# A nanobody interface with general stress protein 18

The target is bacterial general stress protein 18.

Target sequence: MKKRVAVLVTHEFEDAEYSEPVEAFRATRNSVTNIENKAGNIVYGKNRKISVSIDKGIDEVNVHEFDALLLPGGESPSRLYIDDRFVLFVRKFANTQKPIFMCPSSPILLIHAGVIKGRRITHMQSIYKDLEDAGAVLYDQEVINDNNMYISSRSTQDLPFFIQETIKVLNR

Starting nanobody, numbered sequentially rather than by an antibody scheme: QLQLVESGGGLVQAGGSMRLSCAASGSISKYVMGWHRQAPGKQRELVAAISPYFEYYDDSVKGRFTISRDNTKNTVYLQMNSLKVEDTAVYYCARIGTVIDGRTYWGQGTQVTVSS

Backbone model:
Amino acid sequence: MKKRVAVLVTHEFEDAEYSEPVEAFRATRNSVTNIENKAGNIVYGKNRKISVSIDKGIDEVNVHEFDALLLPGGESPSRLYIDDRFVLFVRKFANTQKPIFMCPSSPILLIHAGVIKGRRITHMQSIYKDLEDAGAVLYDQEVINDNNMYISSRSTQDLPFFIQETIKVLNR
Amino acid sequence: QLQLVESGGGLVQAGGSMRLSCAASGSISKYVMGWHRQAPGKQRELVAAISPYFEYYDDSVKGRFTISRDNTKNTVYLQMNSLKVEDTAVYYCARIGTVIDGRTYWGQGTQVTVSS
Repeated sequence: MKKRVAVLVTHEFEDAEYSEPVEAFRATRNSVTNIENKAGNIVYGKNRKISVSIDKGIDEVNVHEFDALLLPGGESPSRLYIDDRFVLFVRKFANTQKPIFMCPSSPILLIHAGVIKGRRITHMQSIYKDLEDAGAVLYDQEVINDNNMYISSRSTQDLPFFIQETIKVLNR
Repeated sequence: QLQLVESGGGLVQAGGSMRLSCAASGSISKYVMGWHRQAPGKQRELVAAISPYFEYYDDSVKGRFTISRDNTKNTVYLQMNSLKVEDTAVYYCARIGTVIDGRTYWGQGTQVTVSS
């Protein structure tokens, strides 16, 4: 078992953006901890293909317990940033300079955490203006790796590029 | 229920090459497939893995081994080049559990012996 990956996820996440990275992490000897409001909660993907059992509540975890953070997309990031506890966790995690793996919509959570300015990011088109206004350095590429700290994905169709890069980062 | 059968192992000289095959009794197309190995007295360890989304190689084999698959034949391969004595092990094929069904399926293994 190489690395400990935290996953912040709630209802209406993009099903493949949870399942495919998590399967890859587990298959390459990494552990995954699903974090949301309360341990034992079940959260459902927007496509209703995947349900996720929450391992730990946000009040039960510390950023130092983890080596990387995965943020599935869909509507999950937008639902999470309205609760300051998740925003604070992301801010604290970013300050550790450990890898954050961002799916296409999830950079919005880093905007609310105030940790996106000057960072190289790719993203889905719908959050382009929010990222530009927050001072991110924007790219139109399948995946962007900013110094092994911010790894971002442009679209669900780009998952193979994204997952390959996250596996490389986890195994450094 | 799912059966995995490895083949292609045997004795080979150091510096040589060998190709392992793993035939599955069912579809592998959407799954992570892996090769693991267990040397005498050691723990089973991941060697390489492949899925529609990624390939992975352990540092000890990177550049020398190549994992591949043929979804129409439900078969996974491990091409092993520049073999070393320390590559001697029983090699196991696996179909790795998913988030929906966490069960991992293992083959019975095939012996690879690299002589100096």

Nothing here was measured at the bench: all structures and effects on binding are computed predictions.

## CDR2 and CDR3 against the target helices

Round 1 applies p.Glu55Thr + p.Thr98Ala to the starting nanobody, the initial working design. In CDR2, Glu55 makes a backbone hydrogen bond to target Gln164, while in CDR3, Thr98 rests against target Glu23. The variant scores far below the working design and cannot be placed reliably on the target. Alanine may leave too little side chain against Glu23, but the two effects cannot be separated.

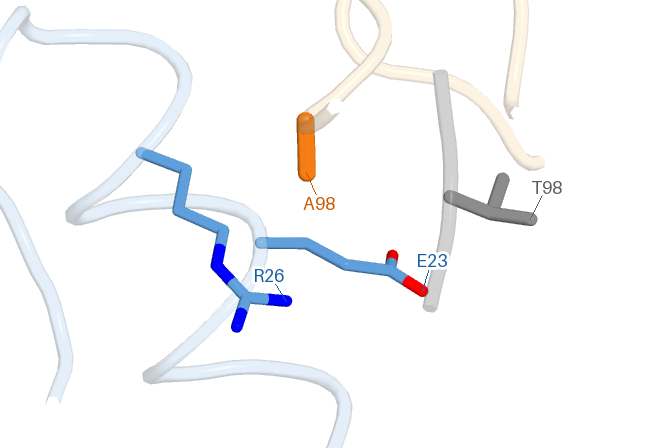
The p.Thr98Ala substitution overlaid on the earlier pose, with the old side chain gray, the new one orange, and target Glu23 and Arg26 blue. These views use one predicted model apiece and draw its polar contacts as dashes; the text goes by what most predictions agree on, which may be fewer bonds.

Round 2 tests p.Tyr53Glu, at a CDR2 ring that touches target Glu20, Leu159, Pro160 and Ile163. The substitution is predicted to be severely damaging, and no dependable binding geometry emerges. Glutamate probably covers this largely nonpolar patch poorly, and it would bring a negative charge close to Glu20.

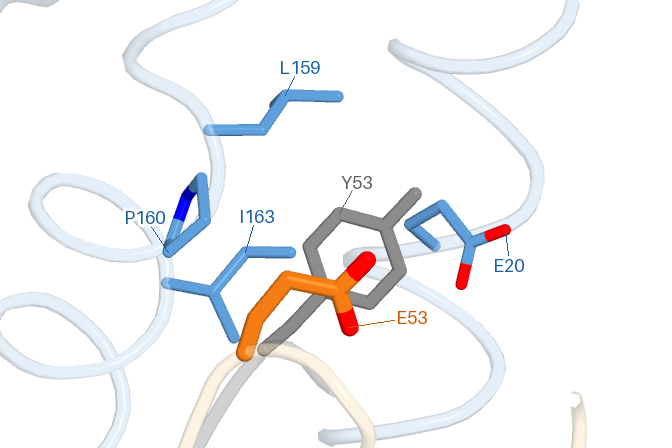
The p.Tyr53Glu substitution on the earlier pose, with target Glu20, Leu159, Pro160 and Ile163.

Round 3 combines p.Phe54Val + p.Val99Leu. Binder Phe54 lies among target Ala24, Thr28, Ile163 and Gln164. Binder Val99 meets target Ser19, Val22, Glu23 and Ile50, and makes a backbone hydrogen bond to Glu23. The pair is expected to reduce affinity sharply, and the modelled complex is uncertain. Both positions remain hydrophobic, which suggests a problem of size or shape at one or both.

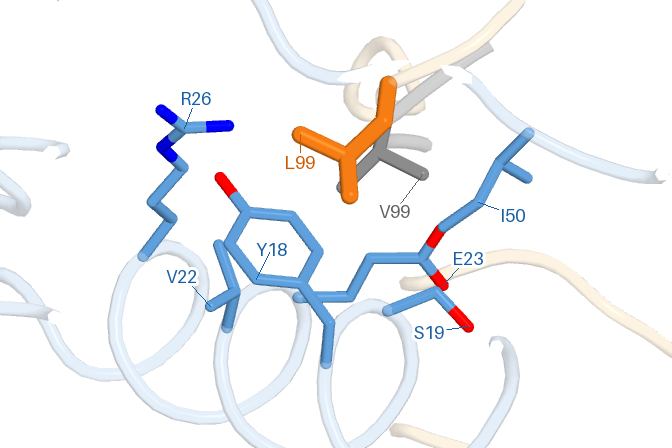
The p.Val99Leu substitution among target Tyr18, Ser19, Val22, Glu23, Arg26 and Ile50.

In round 4, p.Thr98His replaces the threonine beside target Glu23. This variant scores well below the working design, with no trustworthy placement. Although histidine can hydrogen-bond to a carboxylate, its ring may fit poorly in a space suited to threonine.

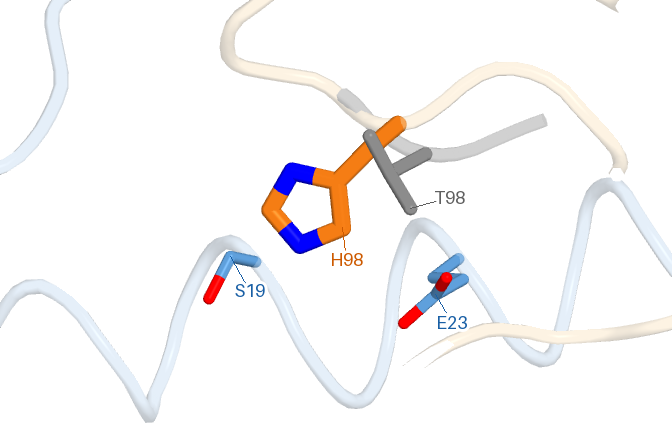
The p.Thr98His substitution near target Ser19 and Glu23.

Round 5 introduces p.Val99Thr, at the residue surrounded by target Ser19, Val22, Glu23 and Ile50. A large reduction in affinity is expected, and the new contacts cannot be assigned. Threonine has nearly the shape of valine, with a hydroxyl in place of one methyl, so the likely cost is burying a polar group against Val22 and Ile50.

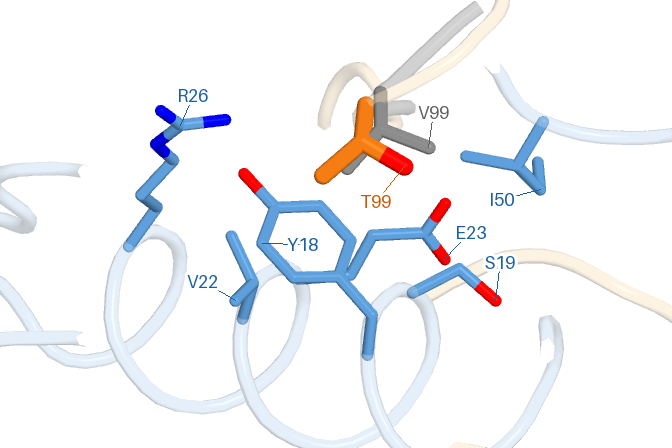
The p.Val99Thr substitution on the earlier pose, with target Ser19, Val22, Glu23 and Ile50 among its neighbors.

## The surface around target Ala27 and Thr28

Round 6 pairs p.Val32Met + p.Phe54Tyr. Val32 of CDR1 touches target Ala27, and binder Phe54 spans the helices bearing target Thr28 and Ile163. Together the substitutions are predicted to be highly damaging, leaving the nanobody's position in doubt. Both enlarge a side chain, so crowding is plausible at either site.

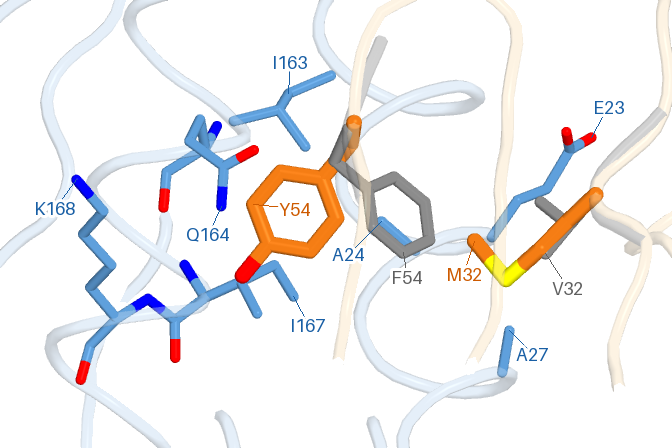
The p.Val32Met + p.Phe54Tyr pair on the earlier pose, near target Glu23, Ala24, Ala27, Ile163, Gln164, Ile167 and Lys168.

Round 7 makes p.Tyr56Phe, removing the hydroxyl from a CDR2 ring that contacts target Thr28 and Asn171. The variant scores above the starting nanobody and becomes the working design. Phe56 keeps both contacts and also reaches target Arg29 and Ile167. Without a hydroxyl that needs water or a bonding partner, the ring may settle more easily against the nonpolar parts of these side chains.

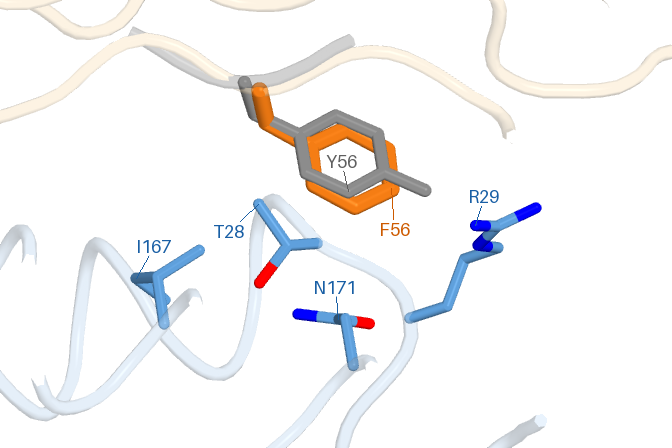
The p.Tyr56Phe substitution with target Thr28, Arg29, Ile167 and Asn171.

## CDR3 beside target Glu23 and Ile50

In round 8, p.Thr98Lys puts a positive charge where threonine touches target Glu23. The change is expected to reduce affinity greatly. Lys98 keeps the contact and forms a salt bridge with Glu23, but CDR2 loosens: Tyr53 loses target Leu159, Phe54 loses target Gln164, and the backbone hydrogen bond from Glu55 to Gln164 disappears. Accommodating the long lysine seems to shift the binder, so that a favorable local pairing costs contacts elsewhere.

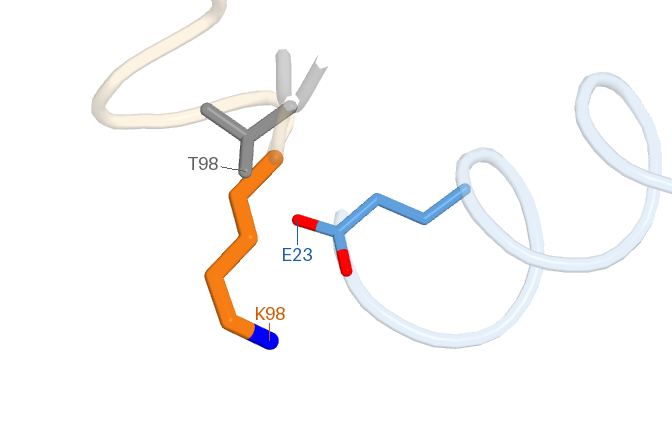
The p.Thr98Lys substitution beside target Glu23.

Round 9 changes adjacent CDR3 residues with p.Val99Tyr + p.Ile100Glu. Both originals touch target Ile50, and the valine also meets target Ser19, Val22 and Glu23. The result scores far below the working design and yields no credible bound arrangement. Tyrosine may be too large for the valine's site, glutamate may be too polar for Ile50, or both may apply.

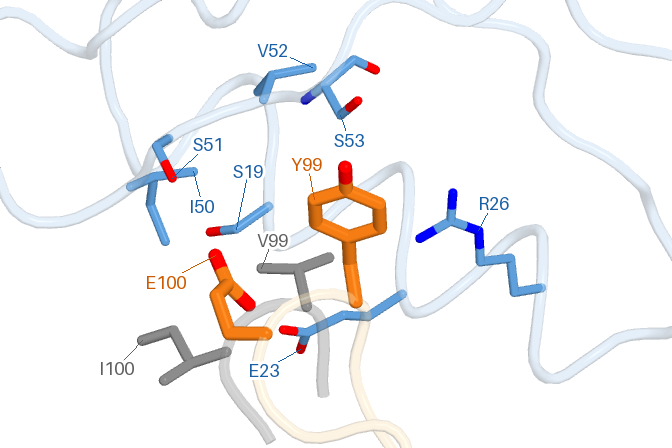
The p.Val99Tyr + p.Ile100Glu pair on the earlier pose, near target Ser19, Glu23, Arg26 and Ile50 through Ser53.

Round 10 applies p.Thr98His to the design carrying Phe56, again replacing the threonine against target Glu23. It is predicted to be strongly damaging here too, and the binding mode remains unresolved. The agreement with round 4 suggests that histidine fits poorly whichever of the two rings occupies binder position 56.

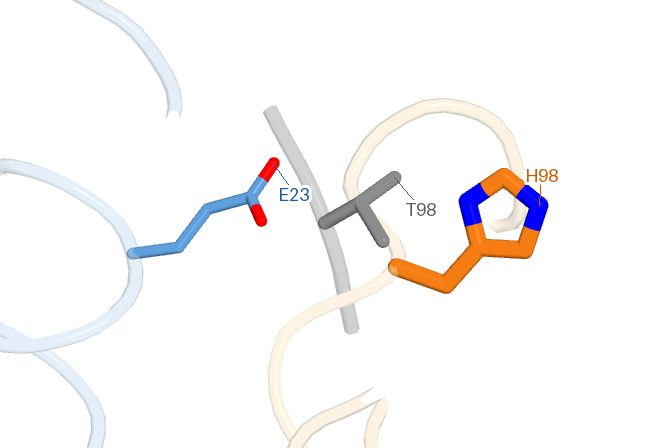
The p.Thr98His substitution overlaid on the earlier pose, beside target Glu23.

## CDR2 near target Gln164, and the flanking CDR3 contacts

Round 11 tests p.Glu55Ile, at the residue that makes a backbone hydrogen bond to target Gln164. The substitution is predicted to be advantageous and joins Phe56 in the working design. Ile55 keeps the same bond and adds no contact, so the contacts do not explain the gain. An effect of removing the charge, or of steadying the local backbone, is possible.

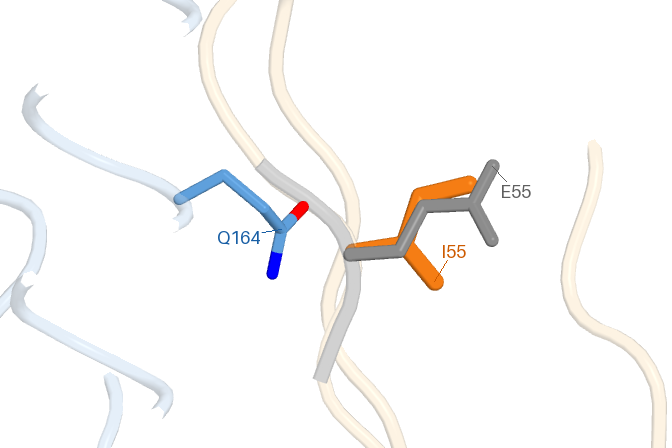
The p.Glu55Ile substitution beside target Gln164.

Round 12 examines p.Phe54Tyr alone, at the ring enclosed by target Ala24, Thr28, Ile163 and Gln164. Affinity is expected to be much reduced, and no convincing complex is obtained. The added hydroxyl probably lacks room or a hydrogen-bonding partner. This substitution could account for round 6, although the effect of methionine at binder position 32 remains unknown.

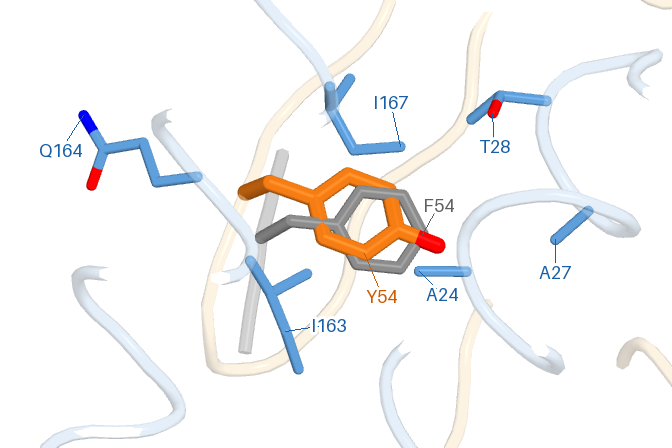
The p.Phe54Tyr substitution among target Ala24, Ala27, Thr28, Ile163, Gln164 and Ile167.

In round 13, p.Thr98Val exchanges a hydroxyl for a methyl in the side chain touching target Glu23. The variant scores far below the working design, with its orientation on the target unsettled. Since the shape hardly changes, the hydroxyl itself appears to matter, perhaps by suiting the polar surroundings or supporting the CDR3 loop.

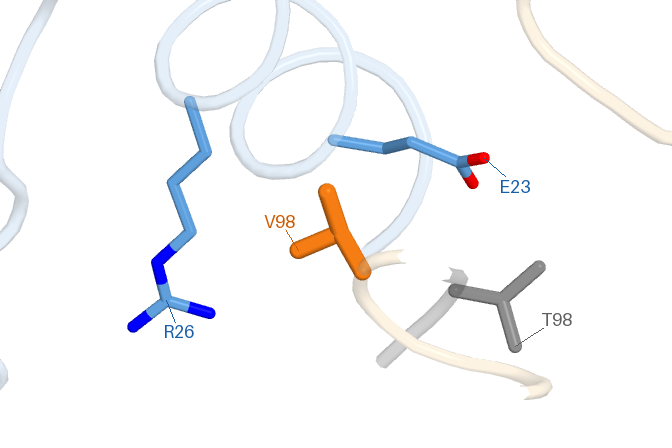
The p.Thr98Val substitution with target Glu23 and Arg26.

Round 14 brings together p.Phe56Leu + p.Ile96Pro. In the current working design, Phe56 contacts target Thr28, Arg29 and Asn171, while Ile96 contacts target Ala27. The combination is predicted to be very damaging and gives no reliable picture of the interface. Leucine lacks the flat aromatic face and proline restricts the CDR3 backbone, so either could be responsible.

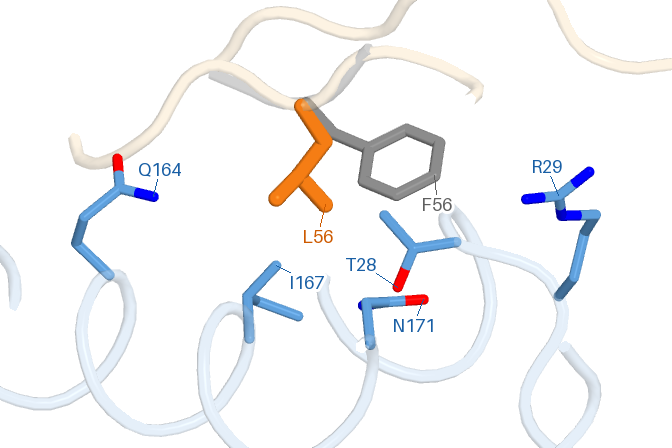
The p.Phe56Leu substitution on the earlier pose, with target Thr28, Arg29, Gln164, Ile167 and Asn171.

## The nonpolar contacts and their margins

Round 15 introduces p.Pro52Ser + p.Val99Ser. Pro52 of CDR2 only grazes target Pro160, whereas binder Val99 sits among target Ser19, Val22, Glu23 and Ile50. The pair is expected to reduce affinity markedly. Ser52 remains a marginal contact, and Ser99 keeps the backbone hydrogen bond to Glu23 but loses all of valine's packing. Binder Phe56 gains target Ile167, apparently without compensating. The vacated nonpolar site is the likelier cause, in line with round 5.

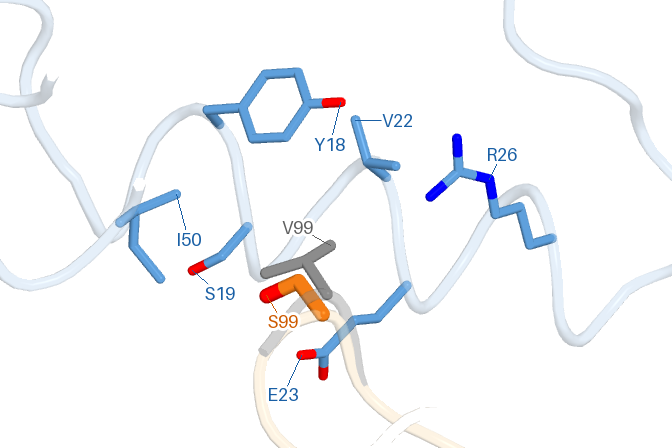
The p.Val99Ser substitution among target Tyr18, Ser19, Val22, Glu23, Arg26 and Ile50.

Round 16 makes p.Phe54Leu, replacing the ring that touches target Ala24, Thr28, Ile163 and Gln164. It scores below the working design by a wide margin. Leu54 retains Ala24 and Thr28 and reaches target Ile167, but loses Ile163 and Gln164. Binder Tyr53 gives up target Leu159 while gaining contact with Ala24 and a hydrogen bond to target Glu23. Leucine seems unable to bridge the two helices as the phenyl ring does.

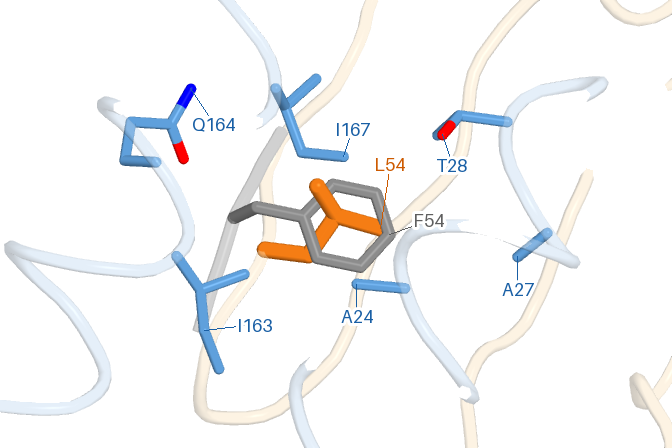
The p.Phe54Leu substitution with target Ala24, Ala27, Thr28, Ile163, Gln164 and Ile167.

Round 17 combines p.Pro52Ser + p.Ile96Glu, changing the proline that skims target Pro160 and the isoleucine against target Ala27. The pair is expected to enhance affinity, and both substitutions enter the working design. Ser52 still only brushes Pro160 and Glu96 still touches Ala27, so the contacts offer no clear explanation. Glutamate may suit the nearby target Arg26 and Arg29, or serine may relax CDR2, but neither is tested alone.

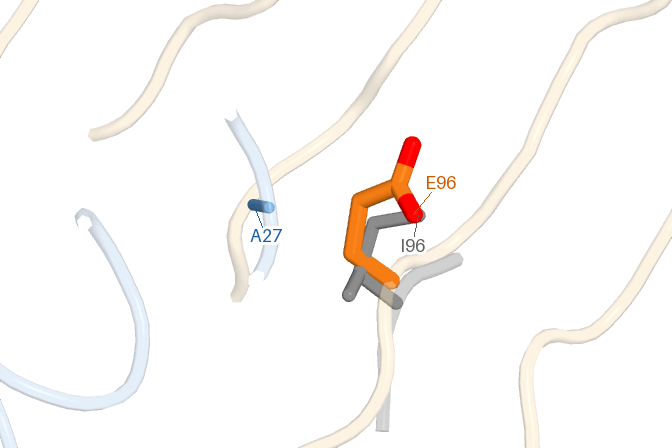
The p.Ile96Glu substitution beside target Ala27.

In round 18, p.Ile100Gly removes the side chain that lies against target Ile50. The prediction is that this is severely damaging. Gly100 makes no stable contact with the target. Binder Val32 gains contact with target Glu23, binder Tyr53 hydrogen-bonds to the same residue, and binder Glu96 forms a salt bridge with target Arg29. However, Tyr53 loses target Leu159, and binder Phe54 loses target Gln164 and Ile167. Losing a nonpolar anchor and making the loop more flexible probably let the whole binder shift.

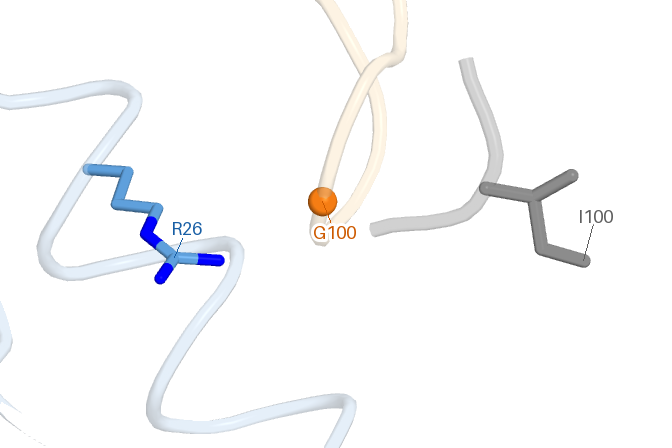
The p.Ile100Gly substitution near target Arg26, with the old binder overlaid on the new pose.

## The interface as a whole

The best design comes from round 17 and carries p.Pro52Ser + p.Glu55Ile + p.Tyr56Phe + p.Ile96Glu. It scores far above the starting nanobody, and its interface is predicted with confidence.

Final sequence: QLQLVESGGGLVQAGGSMRLSCAASGSISKYVMGWHRQAPGKQRELVAAISSYFIFYDDSVKGRFTISRDNTKNTVYLQMNSLKVEDTAVYYCAREGTVIDGRTYWGQGTQVTVSS

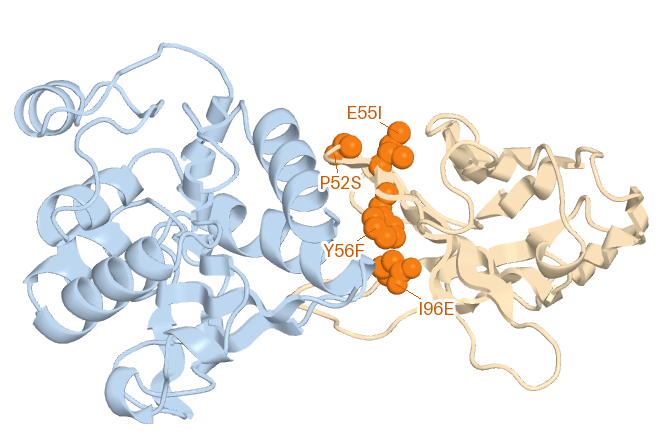
The final complex, with the target pale blue, the binder pale orange, and side chains that differ from the start as orange spheres.

The predictions favor a binder that lays three aromatic CDR2 side chains across the target helices. Tyr53 covers target Leu159, Pro160 and Ile163. Phe54 bridges from target Ala24 and Thr28 to Ile163, Gln164 and Ile167, and Phe56 meets target Thr28, Arg29 and Asn171. Phenylalanine is preferred to tyrosine at both 54 and 56. In CDR3, the favored residues are the small, hydroxyl-bearing Thr98 beside target Glu23, the compact, nonpolar Val99 between target Val22 and Ile50, and the hydrophobic Ile100 against Ile50.

Backbone hydrogen bonds from binder Ile55 to target Gln164 and from binder Val99 to target Glu23 support this modelled arrangement. Binder Val32 and Glu96 touch target Ala27, framework Leu46 lies against target Thr28 and Arg29, and binder Asp58 forms a salt bridge with Arg29. Isoleucine is favored over glutamate at position 55, while Ser52 and Glu96 are supported only as a pair.

The predictions argue against an acid at binder position 53, a smaller or hydroxylated side chain at 54, a larger or purely nonpolar one at 98, a polar one at 99, and glycine at 100. They also disfavor new salt bridges or hydrogen bonds that come at the expense of CDR2 packing along target Leu159 to Ile167.